User: The target is a DUF1652 domain-containing protein, possibly just one domain of it: MNAPLRVNEALLIADHAFEPFQCVAWDAPNGTGELSLAVIDRTSTRIGAKQVSSRIYSDPAQWASLIEEVRAELCEKGYDLQPWSMPK

The starting antibody Fv is: VH: QVQLVQSGAEVKKPGASVKVSCKASGYTFIKDSIHWVRQAPGQGLEWMGYIYPNRGDTKYHQNFKDRVTMTRDTSISTAYMELSRLRSDDTAVYYCARKDYKSASFAAFAYWGQGTTVTVSS VL: DIVMSQSPSSLSASVGDRVTITCKSSQSLLDTELNINWLAWYQQKPGKSPKLLIYWASSRASGVPDRFSGSGSGTDFTLTISSLQPEDFATYYCQQSYTGLTFGQGTKLEIK

Co-folded model of the target and the binder:
Amino acid sequence: MNAPLRVNEALLIADHAFEPFQCVAWDAPNGTGELSLAVIDRTSTRIGAKQVSSRIYSDPAQWASLIEEVRAELCEKGYDLQPWSMPK
Amino acid sequence: QVQLVQSGAEVKKPGASVKVSCKASGYTFIKDSIHWVRQAPGQGLEWMGYIYPNRGDTKYHQNFKDRVTMTRDTSISTAYMELSRLRSDDTAVYYCARKDYKSASFAAFAYWGQGTTVTVSS
Amino acid sequence: DIVMSQSPSSLSASVGDRVTITCKSSQSLLDTELNINWLAWYQQKPGKSPKLLIYWASSRASGVPDRFSGSGSGTDFTLTISSLQPEDFATYYCQQSYTGLTFGQGTKLEIK
């Protein structure tokens, strides 16, 4: 079993996962511990988004799976992403 | 603290080119895009384009696409905007600006250079 | 491009007045996935760079006084200054970042 990710570790992983685009995250408005994620291009156009629970972003396998899902959605839309794999 | 410091004022003749510099400090230069925005005298703000310093990727607004070139030198943390075939209506203050993608204000330009006045006159 | 239209183009007001400036976009700026509006407001004084006031339509940037507030959603947005101070005489711009980047034409606020 891999150790759970802390929120700052999960965000660091996501920070690199969507190059050349940028991933940003913030607490969901309701204060539940969920995160809002947005992938944006350099003109600040939002090209992808997810709401994510702590059960997902704290689990390395589930976090990797969600990140790959968002990457696949972006590739379907025609965005070229740099190769990425889950650290460790 | 983030600072964007621009080159000094320029006076040019029609048909010439101008290259404005924007030196960044207080953050990791290659991580965030530098945008260029101009403002003609008594007029509003007009977005021109951006450069992403890490890869040198650029996007230009259609109005400038055939005359603007944006570049960078990562060794000195400096972005450049060059506008060619100048016309009198290119007289403006040219700003560099940066978003803060590590904070909640990432959707907006939190950091601006001091501006560079370019005057195009015969 | 998304067109941003500000109203009024200019206005005169006295210290202590409540001032309202509007901004209309040609397309909705509401991100239904994130429930935010991609709309910002800037203040610009003569000879100075713009200063960010409001992002996401209603969130104040760091160091911005409480008298500045933003409201609205979709296509209609408002900047309100609840009690005008001498330092608030400036030009105000809205800016969208939903698709590309465009600014409104500005609203010049002058002392009466």

Where does it sit?

Expert: It covers the target's Arg42 to Arg46 loop and a strand surface bearing Gln22, Val24, Trp26, Ile40 and Ala49. Structures and binding outcomes alike are computed predictions, not measurements. Numbering is sequential along each chain; binder residues are marked VH or VL, and the others are the target's.

User: Is lysine in place of VH Tyr52, with glutamate in place of VL Thr99, favourable?

Expert: No, it is predicted to be unfavourable. The tyrosine lies against Arg42 and hydrogen-bonds to it, while the threonine grazes Thr45. The variant has no reliable pose. Putting a positive charge beside arginine may contribute.

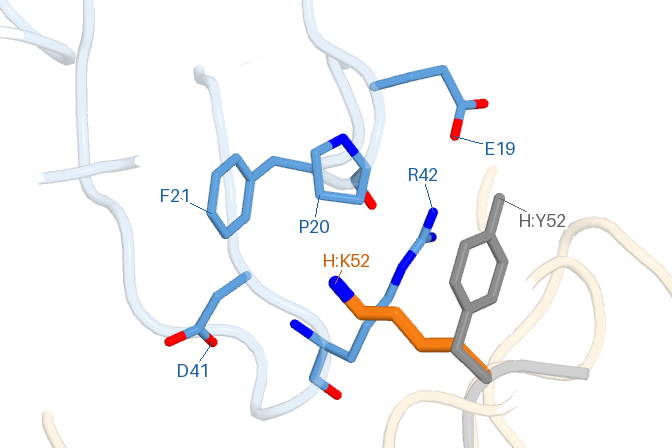
Lysine (orange) in place of VH Tyr52 (gray), overlaid on the earlier pose near target Glu19, Pro20 and Arg42 (blue). In every panel, a dashed line is a polar contact in that particular model; some don't hold up in repeat predictions, and the text doesn't count them.

User: In which direction do alanine in place of VH Ser33 and serine in place of VL Leu34 push binding?

Expert: Sharply downward, in the prediction. VH Ser33 touches Arg42, and the leucine rests on Trp26 and Ala49. The variant cannot be placed with confidence, perhaps because a small polar serine covers that hydrophobic patch poorly.

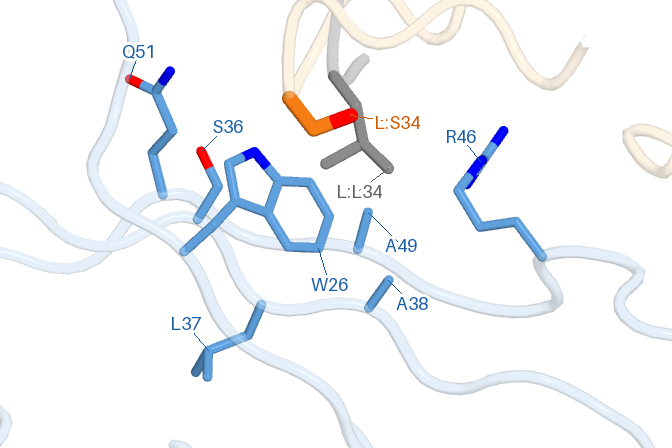
Serine in place of VL Leu34, near target Trp26 and Ala49.

User: Up, down or flat for aspartate in place of VH Tyr101?

Expert: Roughly flat, as modelled. The tyrosine meets Gln22 and Ile40, whereas aspartate makes no lasting contact, so that packing seems dispensable here. The starting Fv remains the working design.

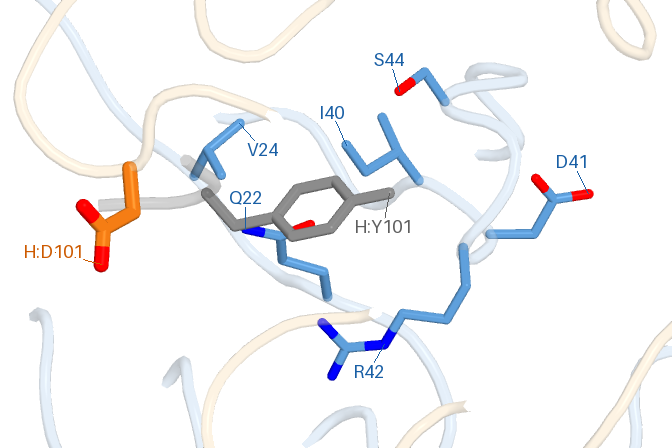
Aspartate in place of VH Tyr101, near target Gln22 and Ile40.

User: What is the impact of threonine in place of VH Asp32 and serine in place of VH Tyr52?

Expert: Predicted binding strength decreases. The original residues hydrogen-bond to Gln22 and Arg42 respectively, and the variant's pose is uncertain. Serine is probably too short to stand in for the ring, though either mutation could be responsible.

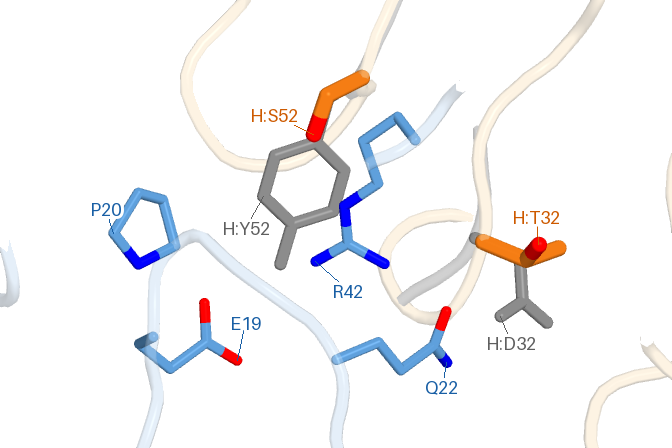
Serine in place of VH Tyr52 and threonine in place of VH Asp32, overlaid on the earlier pose near target Gln22 and Arg42.

User: How does isoleucine in place of VL Glu33 compare with the working design?

Expert: It is predicted to bind more tightly and becomes the working design. Isoleucine keeps the Ala49 contact and adds a backbone hydrogen bond to Gln51. Elsewhere, VH Lys99 bonds to the Thr43 backbone and VL Leu34 reaches Arg46. A nonpolar side chain plausibly suits alanine's methyl group better than a charged one.

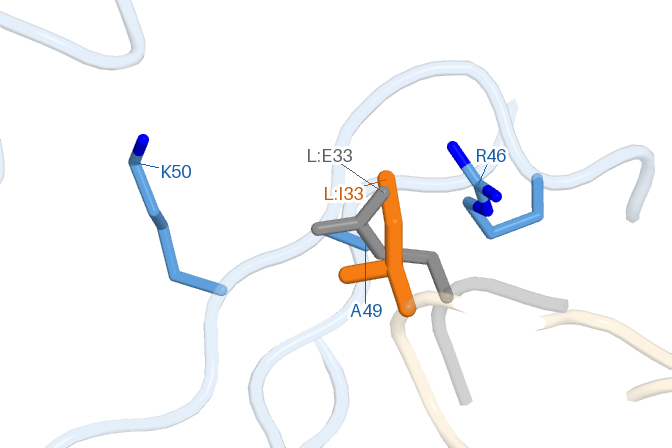
Isoleucine in place of VL Glu33, near target Ala49 and Lys50.

User: Should I expect a boost from histidine in place of VH Lys31 and glutamine in place of VL Asp31?

Expert: No, expect a steep decline. The lysine's backbone bonds to Gln22, and the aspartate forms a salt bridge with Arg46. No dependable pose emerges, but neutral glutamine cannot preserve that charge pair, a likely cost.

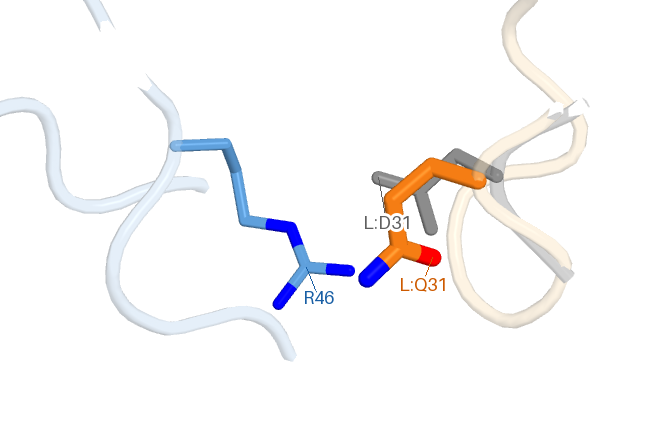
Glutamine in place of VL Asp31, overlaid on the earlier pose beside target Arg46.

User: Would phenylalanine in place of VL Leu34 and threonine in place of VL Ser97 be favourable?

Expert: Yes, the prediction is favourable, and both carry forward. The ring keeps leucine's contacts with Trp26, Arg46 and Ala49 and extends to Ser36 and Ala38. Threonine brushes Ser44 and Thr45, where serine had no consistent contact. VH Tyr52 gains Pro20, although the Gln51 bond and VL Trp38's contact with Arg46 disappear. Fuller coverage of the strands may help, but neither mutation is tested alone.

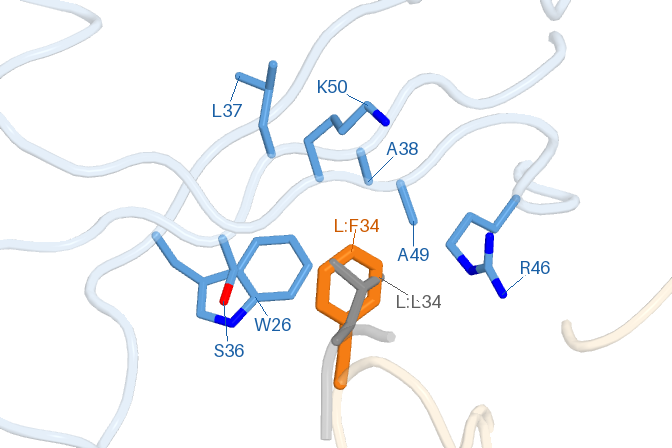
Phenylalanine in place of VL Leu34, among target Trp26, Ser36, Ala38 and Arg46.

User: Which way does binding move with phenylalanine in place of VH Lys99 and serine in place of VH Ala107?

Expert: Upward, as computed, and both join the working design. Lysine's hydrogen bonds to Ser44 and the Thr43 backbone give way to ring packing on Ser44. The serine, like the alanine, only skims Ser44. Avoiding a partly buried charge might outweigh the lost bonds, though the credit belongs to the pair.

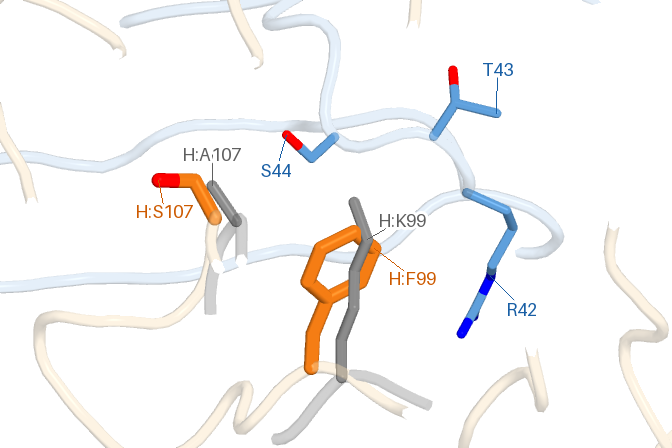
Phenylalanine in place of VH Lys99 and serine in place of VH Ala107, near target Thr43 and Ser44.

User: Methionine in place of VL Phe34 and glutamine in place of VL Thr97: up, down or flat?

Expert: Far down, by prediction. Methionine retains Trp26, Ala38 and Arg46 but misses Ser36 and Ala49. Glutamine rests on Ser44 without the backbone hydrogen bond threonine now makes there. VH Tyr52 loses Glu19, and VH Tyr101 loses Val24 and Ile40, despite gains elsewhere at Thr43 and Gln51. These flexible side chains may fit less snugly.

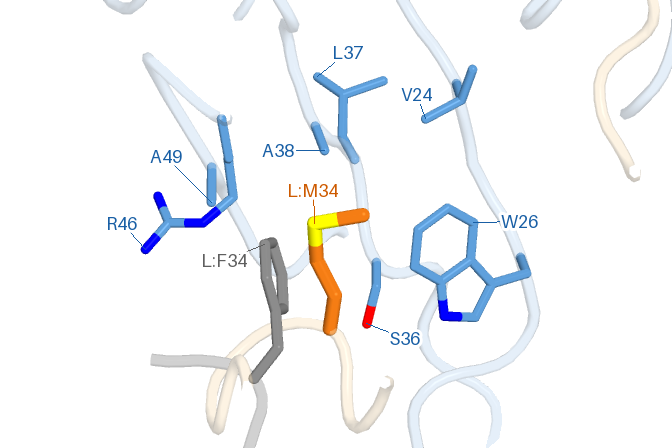
Methionine in place of VL Phe34, near target Trp26, Ser36 and Ala49.

User: What impact do tyrosine in place of VH Phe106 and lysine in place of VL Ile36 have?

Expert: Modelled binding strength falls greatly. The phenylalanine covers Val24, Trp26 and Ile40, and the isoleucine also meets Trp26. The variant finds no convincing pose, suggesting that this hydrophobic surface tolerates the hydroxyl, the charge or their combination poorly.

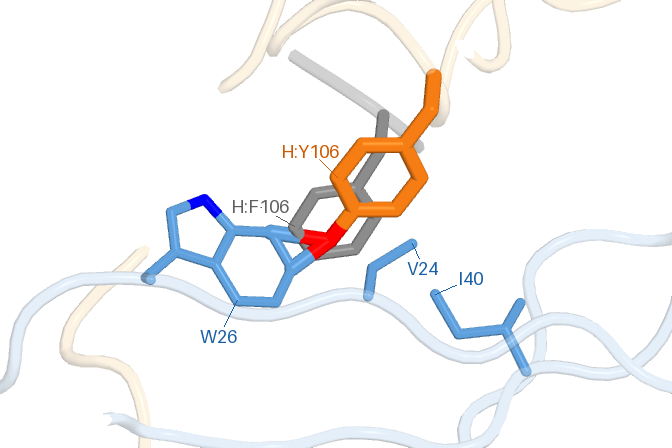
Tyrosine in place of VH Phe106, near target Val24, Trp26 and Ile40.

User: How does the variant with aspartate in place of VH His35 compare?

Expert: It is predicted to bind far more weakly than the working design. Histidine hydrogen-bonds to the Arg42 backbone; with aspartate, the pose is unresolved. This lone mutation points to the histidine's importance, possibly because a shorter, charged side chain cannot reproduce its bond.

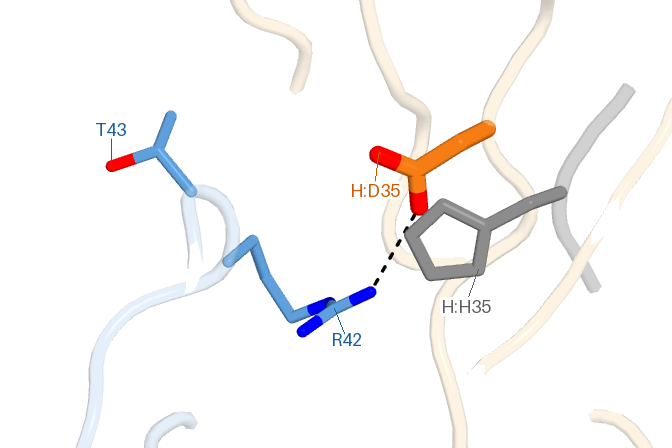
Aspartate in place of VH His35, near target Arg42 and Thr43.

User: Is a boost likely from glycine in place of VH Asp57 and methionine in place of VH Phe99?

Expert: No, expect a large decline. Glycine gives up a faint touch on Pro20, methionine meets Ser44 as the ring does, and VH Tyr101 loses Ile40. These modest shifts do not explain so large a drop.

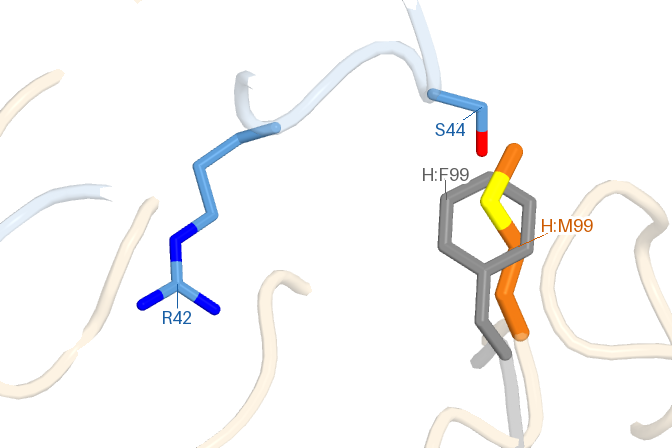
Methionine in place of VH Phe99, near target Arg42 and Ser44.

User: Are serine in place of VH Lys31 and isoleucine in place of VH Tyr52 favourable?

Expert: No, the modelled effect is unfavourable. In the working design, the lysine forms salt bridges with Asp15 and Glu19; serine keeps only its backbone bond to Arg42. Isoleucine still touches Arg42 but lacks tyrosine's hydrogen bonds to Glu19 and Arg42 and its packing on Glu19 and Pro20. Losing those polar links probably outweighs small gains by VL.

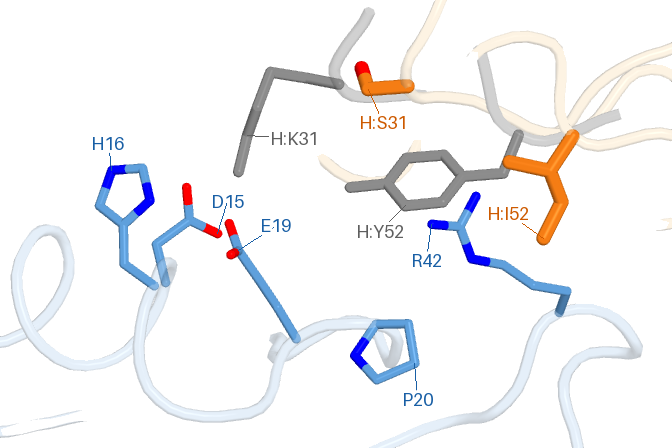
Serine in place of VH Lys31 and isoleucine in place of VH Tyr52, near target Asp15, Glu19 and Arg42.

User: Where do phenylalanine in place of VH Tyr101 and arginine in place of VH Ser107 push binding?

Expert: Steeply downward, the prediction says. Phenylalanine keeps Gln22 and Ile40 but loses Val24. Arginine turns a glancing contact with Ser44 into a bond to its backbone, yet VH His35 loses its Arg42 bond, VH Tyr52 its Glu19 bond, and VH Trp47 its Thr43 contact. The bulky arginine may displace its neighbours.

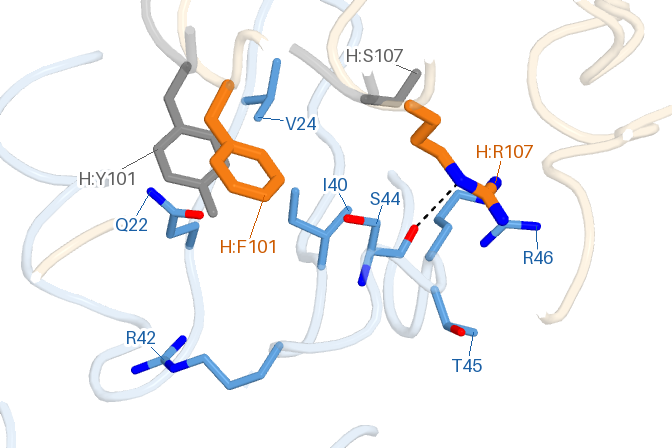
Phenylalanine in place of VH Tyr101 and arginine in place of VH Ser107, near target Val24, Ile40 and Ser44.

User: How does binding compare with tryptophan in place of VH His35 and glutamine in place of VH Tyr52?

Expert: It is computed to be far weaker. Tryptophan leans on Thr43 instead of bonding to the Arg42 backbone, and glutamine retains only tyrosine's packing on Arg42. VH Asp57 gains a salt bridge with Arg42, but VH Arg55 brings a like charge close, and VH Lys31 loses its links to Asp15 and Arg42. The network around that arginine appears disrupted.

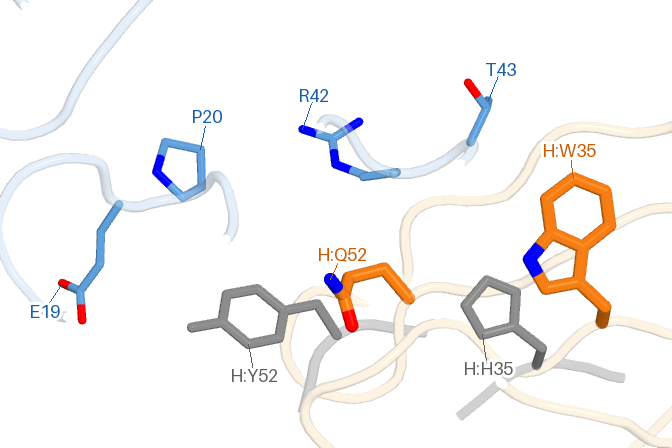
Glutamine in place of VH Tyr52 and tryptophan in place of VH His35, near target Glu19, Arg42 and Thr43.

User: Which design is best overall?

Expert: This one, predicted to bind far better than the start, with a confidently modelled interface: VH: QVQLVQSGAEVKKPGASVKVSCKASGYTFIKDSIHWVRQAPGQGLEWMGYIYPNRGDTKYHQNFKDRVTMTRDTSISTAYMELSRLRSDDTAVYYCARFDYKSASFSAFAYWGQGTTVTVSS VL: DIVMSQSPSSLSASVGDRVTITCKSSQSLLDTIFNINWLAWYQQKPGKSPKLLIYWASSRASGVPDRFSGSGSGTDFTLTISSLQPEDFATYYCQQTYTGLTFGQGTKLEIK

It carries forward VH Phe99, VH Ser107, VL Ile33, VL Phe34 and VL Thr97.

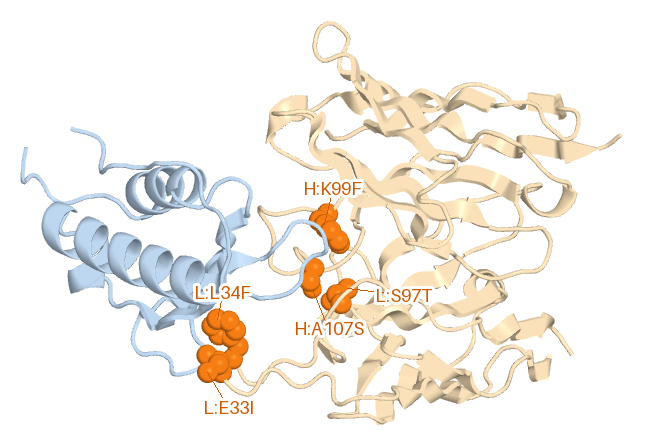
The final complex, with the target pale blue, the binder pale orange and the mutated side chains as orange spheres.

User: What does this target want from a binder?

Expert: On the strands, the predictions favour hydrophobic cover: phenylalanines at VL 34 and VH 106 and isoleucine at VL 36 around Trp26, plus isoleucine at VL 33 against Ala49.

Around the loop, they favour matched polar partners: VH His35 for the Arg42 backbone, VH Tyr52 for Glu19 and Arg42, and negative VL Asp31 for Arg46, with positive VH Lys31 facing nearby Asp15 and Glu19. Beside Ser44, they favour aromatic VH Phe99 with small VH Ser107 and VL Thr97.

They disfavour polar groups on the Trp26 patch, methionine in place of those contact rings at VL 34 and VH 99, bulk at VH 107, and broken bonds around Arg42 or Arg46. Most of these lessons come from paired mutations, so the preferences for VL Ile33 and VH His35 have the most direct support.